# Mutating a nanobody against a Campylobacter DUF1273 protein

The nanobody covers a mostly helical surface on a DUF1273 domain-containing protein from Campylobacter, where glutamates and lysines lie among nonpolar side chains. All structures and binding effects here are computed, so experiments could show something different.

Target: MVIALTGHVKVKKALNKTTHPNIETNEEAFEVLEKLIIETINNNFHDNENLVFVSGMAKGADEIFALIAMKMKKKLILCIPNKISWHKSRGADRYDEILNYENVEIKEIKKDYNGGNFYYGYFARNQAMVDLIDDDGALLAFHRYDSGGVVDTIRRAKKANKKIIEF

Starting nanobody: QVQLVESGGGLVQAGGSLRLSCAASGFTFSLYRMHWYRQAPGKEREWVAAISPLGIFIHYADSVKGRFTISRDNAKNTVYLQMNSLKPEDTAVYYCNVRDIVSLPKPDNYWGQGTQVTVSA

A model of the two together, with the target as the first chain:
């Protein structure tokens, strides 16, 4: 079972706008998201001995999802836009810790950006994550407001007829 | 019903170590942030440490940073406090606590009966 996540970089904003208006710090927000993701997994996947996590390594929700996979001792696939040297300063805060996880598979997702538009790397990364989702898996979507990345990944998953669990 | 049972307290000389355990039951332990608190005689209960549901986030009071380590084993429904370099000021009853971070103010707030830690000079 392969599960991927799409979700907001600005986790506190997303929670404040919807279900948790009184969260004061980003760290409180990340802990709430940790709980929400665990609940979503437990409610939708049986005891998950063969669960595989796919993270895009962005800040916020992508990072929390990767860290959850590590703590649950599950296989983690990283879909990295362009290459690590480019994305590391733009992505997760605990990037090197996640890269050093023993049960990690790294996929650098390159697109022909013709020397200029690195944002095509993000779209290519989103498609690669969706392609990895198998018939028993799903896209977990932390979708609280419309943002380009979350909407793009959801649209790709719908086009590919993948299961989507919004939370 | 929620139960929290602390153990591992005792008498130790200054500079020594103790490991406290808190066995939890009656709730889905892996979904909840866990805390240690302590209360010295005649003083208010003070927060010591916290650990998030999977241990991704860990926090300490300034008075114990570098000396105490909180951990958890979700397979055993147990939270631990490793206390090193103990000082007489650490003498207190130590309590395990669970509450939902989302429930503010904290109406679902449960405590153990505590375990005594005594640090002699």
């Amino acid at each position: 079972m392969v599960i991927a996540l799409t979700g907001h970089v600005k986790v506190k904003k997303a929670l404040n706008k919807t279900t948790h208006p009184n969260i004061e710090t980003n760290e409180e927000a990340f802990e709430v998201l940790e709980k929400l993701i665990i609940e979503t997994i437990n409610n939708n996947f049986h005891d998950n001995e063969n669960l595989v996590f796919v993270s895009g390594m962005a800040k916020g929700a992508d990072e929390i999802f990767a860290l959850i996979a590590m703590k649950m001792k599950k296989k983690l696939i990283l879909c990295i836009p362009n290459k690590i040297s480019w994305h590391k300063s733009r992505g997760a805060d605990r990037y090197d810790e996640i890269l050093n996880y023993e049960n990690v598979e790294i996929k650098e997702i390159k697109k022909d950006y013709n020397g200029g538009n690195f944002y095509y790397g993000y779209f290519a990364r989103n498609q690669a994550m969706v392609d990895l989702i198998d018939d028993d898996g799903a896209l977990l979507a932390f979708h609280r407001y419309d943002s380009g990345g979350v909407v793009d990944t959801i649209r790709r998953a719908k086009k590919a007829n993948k299961k989507i669990i919004e939370f | 019903q929620v139960q929290l049972v602390e153990s591992g307290g005792g008498l130790v000389q200054a500079g020594g170590s103790l490991r406290l355990s808190c066995a939890a039951s009656g709730f889905t332990f892996s979904l909840y942030r866990m805390h240690w608190y302590r209360q010295a005689p005649g003083k208010e209960r003070e927060w010591v440490a916290a650990i998030s549901p999977l241990g991704i986030f860990i926090h300490y009071a300034d008075s114990v940073k570098g000396r105490f380590t909180i951990s958890r084993d979700n397979a055993k429904n147990t939270v631990y406090l490793q206390m090193n370099s103990l000082k007489p000021e650490d003498t207190a009853v130590y309590y395990c606590n669970v509450r939902d971070i989302v429930s503010l103010p904290k109406p679902d707030n449960y405590w153990g009966q505590g375990t005594q830690v005594t640090v002699s000079a």

Numbering runs sequentially along each chain, without an antibody scheme. Mutations are always in the nanobody, and each variant is built on the template, the best design so far.

## R33K/I101V

R33 in CDR1 forms a salt bridge with target E31, and I101 in CDR3 rests against the same glutamate. Judged against the starting design, R33K/I101V confers improved predicted binding and becomes the template.

K33 keeps the salt bridge, V101 has no steady contact, and nanobody V102 loses touch with target V32. These contacts do not explain the gain.

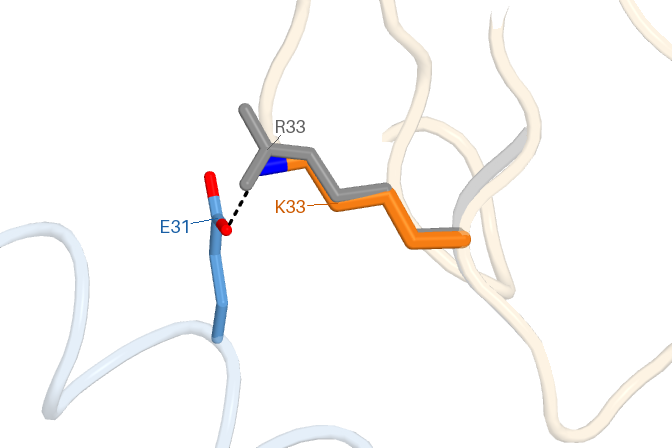
R33K beside target E31, with the old side chain gray, the new one orange and the target residue blue. Only one of the repeated predictions is pictured each time, with dashes for its possible hydrogen bonds; some don't hold up in repeat predictions, and the text doesn't count them.

## S52R

S52 in CDR2 hydrogen-bonds to target E34. The thing to know about S52R is that it greatly weakens the modelled interaction, so the template stays.

The variant has no reliable placement on the target. Arginine might seem suited to the nearby glutamates, but it is probably too long for the space serine occupies.

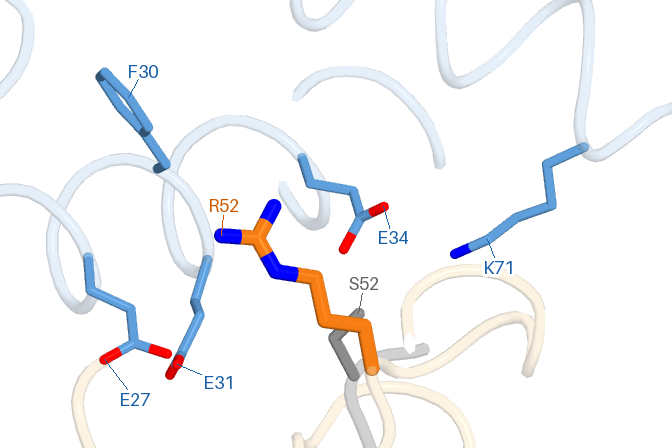
S52R with target E27, F30, E31, E34 and K71.

## F57K/D100W

F57 in CDR2 lies against target E27, F30, E31 and I64, while D100 in CDR3 only grazes target K35 in this template. The variant is predicted to associate far less readily and is dropped.

Its binding geometry is uncertain. Lysine may forfeit the ring's nonpolar packing, and tryptophan may crowd CDR3, but the two effects cannot be separated.

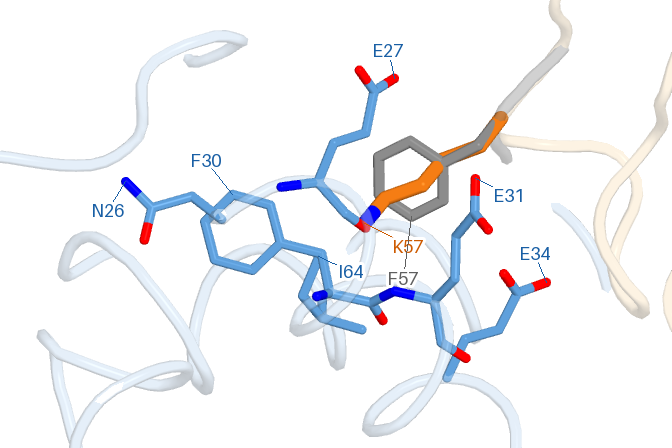
F57K, laid onto the template's pose, with target E27, F30, E31 and I64.

## K33N/S52A

K33 pairs with target E31, and S52 hydrogen-bonds to target E34. K33N/S52A is computed to be highly unfavorable for binding and is not kept.

No dependable pose emerges. Asparagine lacks lysine's charge and alanine lacks serine's hydroxyl, so the variant plausibly loses its hold on both glutamates.

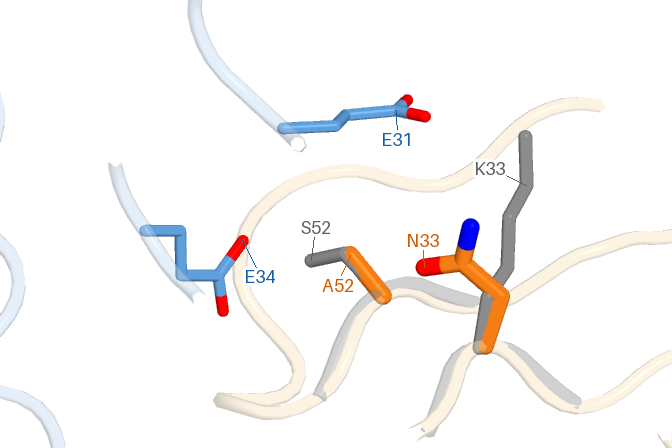
K33N and S52A, laid onto the template's pose, with target E31 and E34.

## S52L/I56E/V102Q

S52 bonds to target E34. I56, also in CDR2, nestles among target E34, L67, I68 and K71 and makes a backbone hydrogen bond to target R94. V102 in CDR3 has no steady partner. Judged against the template, the combination confers greatly diminished predicted binding and is discarded.

The complex is too uncertain to assign contacts. A glutamate in a largely nonpolar site beside target E34 is a likely liability, as is the loss of the serine hydroxyl, though neither is tested alone.

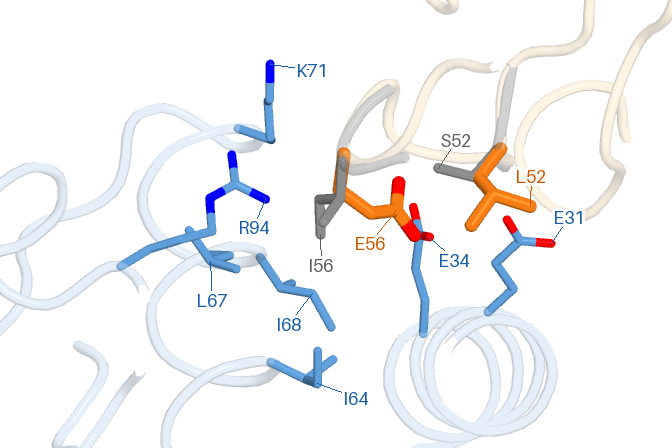
S52L and I56E, laid onto the template's pose, with target E34, L67, I68, K71 and R94.

## G55L

G55 in CDR2 brushes target E34 and K71. The main point about G55L is that it sharply weakens the predicted interaction, leaving the template unchanged.

The nanobody finds no convincing position. A bulky leucine may distort the loop between its L54 and I56, both of which press against the target.

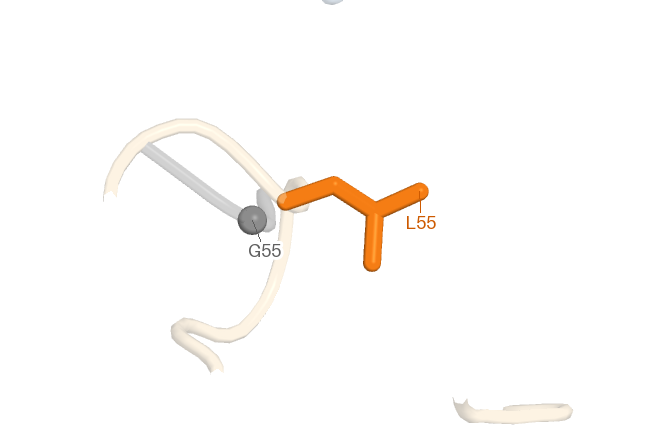
G55L, with no target residue close enough to be drawn.

## L31D

L31 in CDR1 leans on target I38 and E39. The L31D variant is expected to associate far less readily than the template and is set aside.

Its placement is unresolved. Aspartate brings a negative charge near target E39 and offers little to target I38, which could account for the loss.

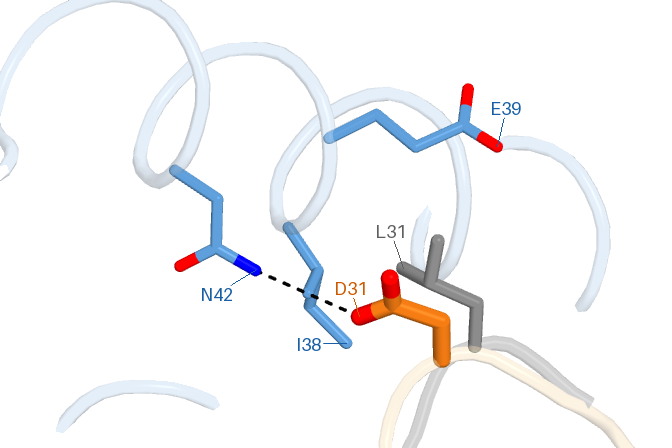
L31D with target I38, E39 and N42.

## M34P/P53L/G55S

M34 in CDR1 makes no steady target contact. In CDR2, P53 rests on target E34, and G55 lightly touches target E34 and K71. M34P/P53L/G55S is predicted to be favorable for binding and becomes the template.

L53 now packs against target K35 and I38, while P34 has no steady partner and S55 keeps glycine's light contacts. Elsewhere, nanobody S52 gains contact with target E31 and nanobody V101 with target K35, but nanobody L31 leaves target I38 and E39. Leucine's longer nonpolar reach is a plausible contributor, though no mutation can be credited individually.

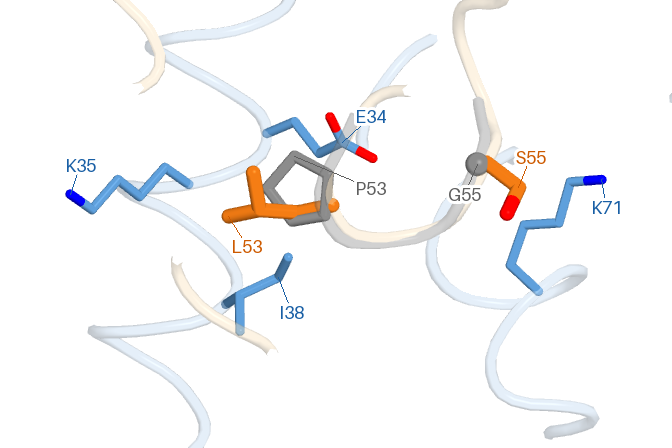
P53L and G55S with target E34, K35, I38 and K71.

## V102L

V102 in CDR3 now just reaches target V32. Judged against the template, V102L confers improved computed binding and is carried forward.

L102 settles against target H20, K35 and L36. Elsewhere in the nanobody, K33 adds packing against target E31, and L31 and L53 gain backbone hydrogen bonds to target K35 and E34, respectively. The longer side chain probably fills space that valine cannot and helps seat the other loops.

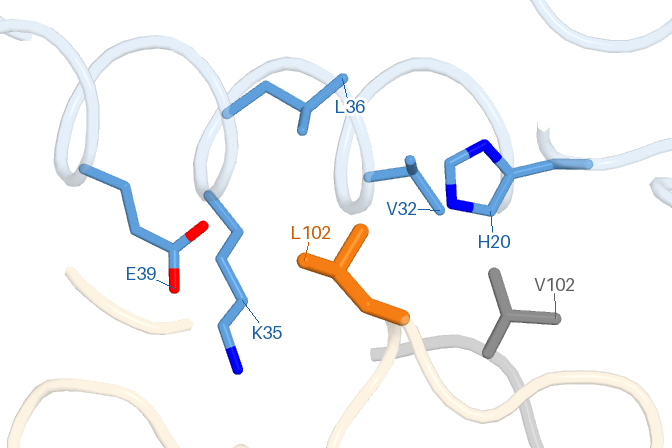
V102L, with the old nanobody laid onto the new pose, beside target H20, V32, K35 and L36.

## D100N/K106G

In this template D100 forms a salt bridge with target K35, while K106, also in CDR3, has no steady contact. What matters about D100N/K106G is that it greatly weakens the modelled interaction, so it is dropped.

Neither new residue holds the target. Nanobody V101 gains a backbone hydrogen bond to target K35, but L31 and I56 lose theirs, and K33 loses its packing against target E31. Removing the charge pair probably contributes, and glycine may loosen the loop.

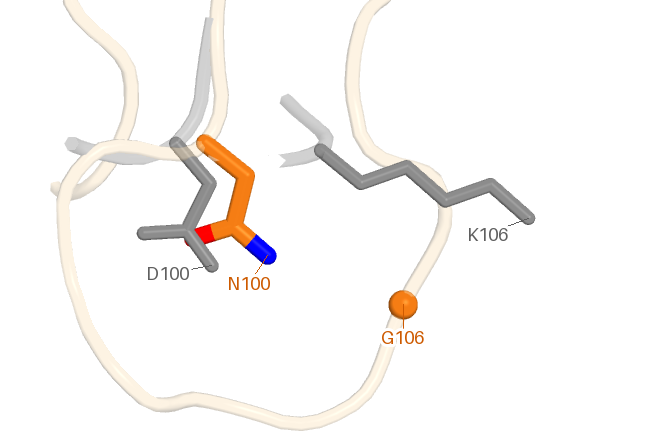
D100N and K106G, with the old nanobody laid onto the new pose and no target residue close enough to be drawn.

## D100N/L104P

D100 pairs with target K35, and L104 in CDR3 has no lasting target contact. The variant is predicted to associate less readily than the template and is not kept.

N100 hydrogen-bonds to target K35, and P104 gains no partner. Nanobody L102 shifts from target K35 and L36 to target V32, and nanobody L31 loses its backbone bond. A neutral hydrogen bond may be a poor substitute for the salt bridge, and proline may also reshape CDR3.

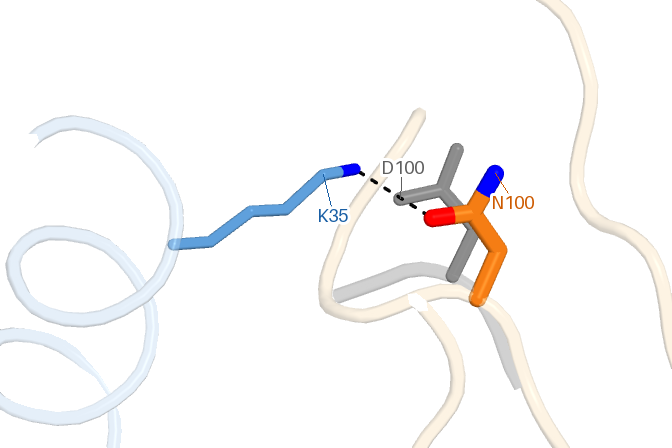
D100N with target K35.

## L54V/F57V

L54 in CDR2 sits against target I38, I68 and K71, with a backbone hydrogen bond to target E34. F57 covers target F30, E31 and I64. L54V/F57V is computed to be strongly unfavorable for binding, and the template stands.

No trustworthy pose results. Valine is also nonpolar, but is probably too short at one or both sites.

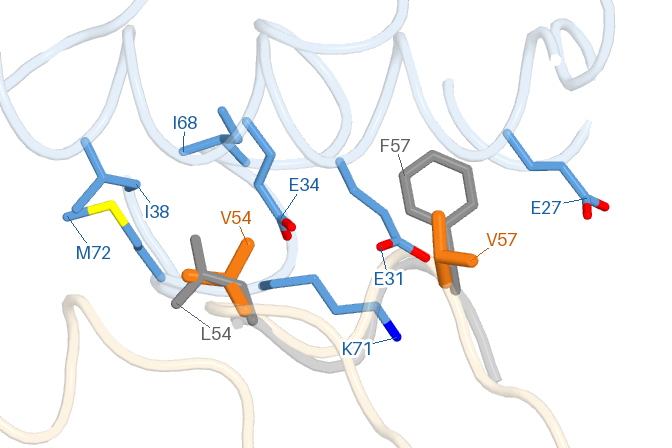
L54V and F57V with target E31, E34, I38, I68 and K71.

## S52E/F57L

S52 touches target E31 and bonds to target E34, while F57 meets target F30, E31 and I64. Judged against the template, S52E/F57L confers much poorer predicted binding and is discarded.

The bound arrangement is unclear. The target's glutamates would likely repel E52, and leucine may not replace a flat aromatic ring.

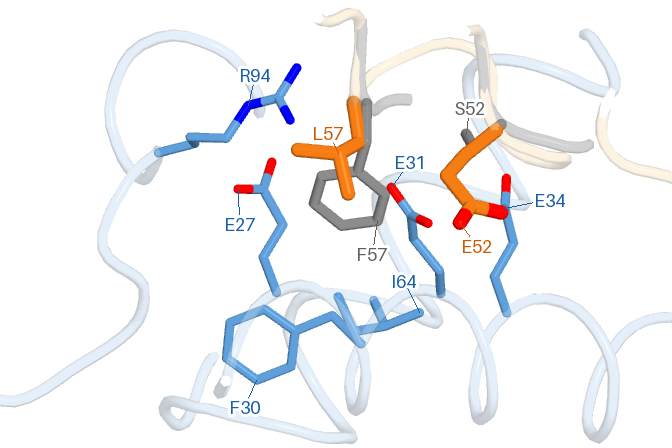
S52E and F57L, laid onto the template's pose, with target F30, E31, E34 and I64.

## D100N/S103V/K106G

D100 makes its salt bridge to target K35, while S103 and K106 in CDR3 have no steady partners. The thing to know about this combination is that it weakens the predicted interaction, so the template remains.

N100 hydrogen-bonds to target K35, and V103 and G106 make no steady contact. The penalty is milder than for D100N/K106G, so V103 may help indirectly. Every D100N variant falls behind, suggesting that the charge matters, although D100N is never tested alone.

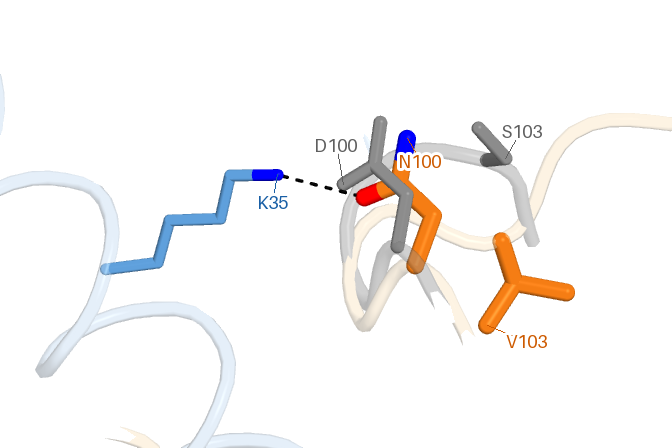
D100N and S103V with target K35.

## L31F/S52T

L31 makes a backbone hydrogen bond to target K35, and S52 engages target E31 and E34. L31F/S52T is predicted to be very unfavorable for binding and is not adopted.

T52 keeps serine's contacts, but F31 only skims target K35 and N42. Nanobody K33 loses packing against target E31, and nanobody L53 loses its backbone bond to target E34. Extra bulk at either position may nudge the loops out of place.

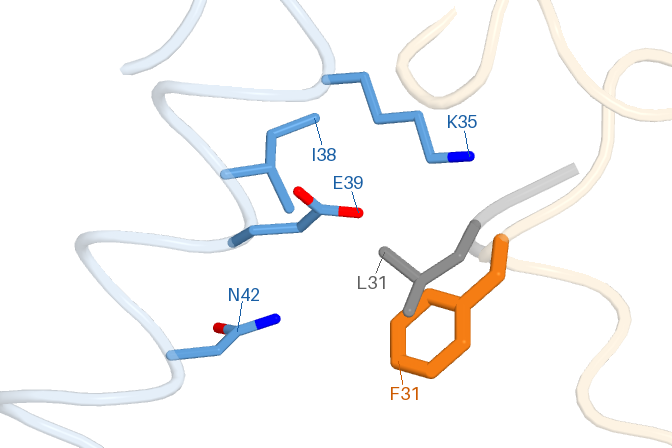
L31F with target K35, I38, E39 and N42.

## What this target wants

The best design carries R33K/M34P/P53L/G55S/I101V/V102L. It has a confidently modelled interface, and its predicted binding is far better than the starting nanobody's.

Final nanobody: QVQLVESGGGLVQAGGSLRLSCAASGFTFSLYKPHWYRQAPGKEREWVAAISLLSIFIHYADSVKGRFTISRDNAKNTVYLQMNSLKPEDTAVYYCNVRDVLSLPKPDNYWGQGTQVTVSA

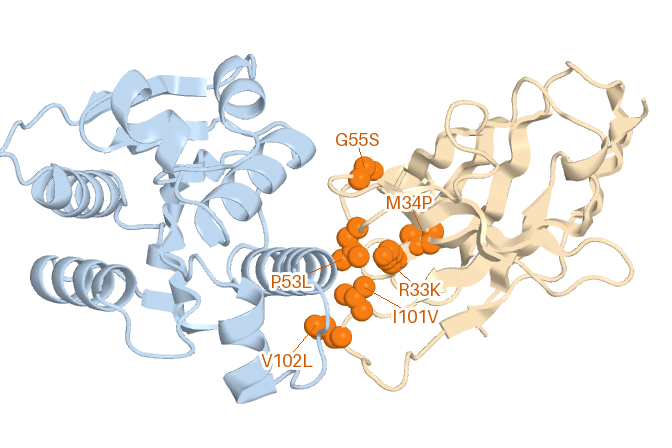
The final complex, with the target pale blue, the nanobody pale orange and side chains that differ from the start as orange spheres.

The predictions favor substantial nonpolar side chains in CDR2: L53 and L54 over target I38, I56 against target L67 and I68, and F57 on target F30 and I64. In CDR3 they prefer leucine to valine at position 102, reaching target H20, K35 and L36. This is the only gain traced to a single mutation.

Around that packing, they favor matched polar partners: a positive residue at nanobody position 33 for target E31, a small serine at 52 for target E34, and a negative residue at 100 for target K35.

They argue against bulk at nanobody positions 52 and 55 and against aspartate at 31. With less certainty, because the mutations come in combinations, they also discourage adding charge at 56 or 57, shrinking 54 or 57, placing a ring at 31, and neutralizing either salt bridge.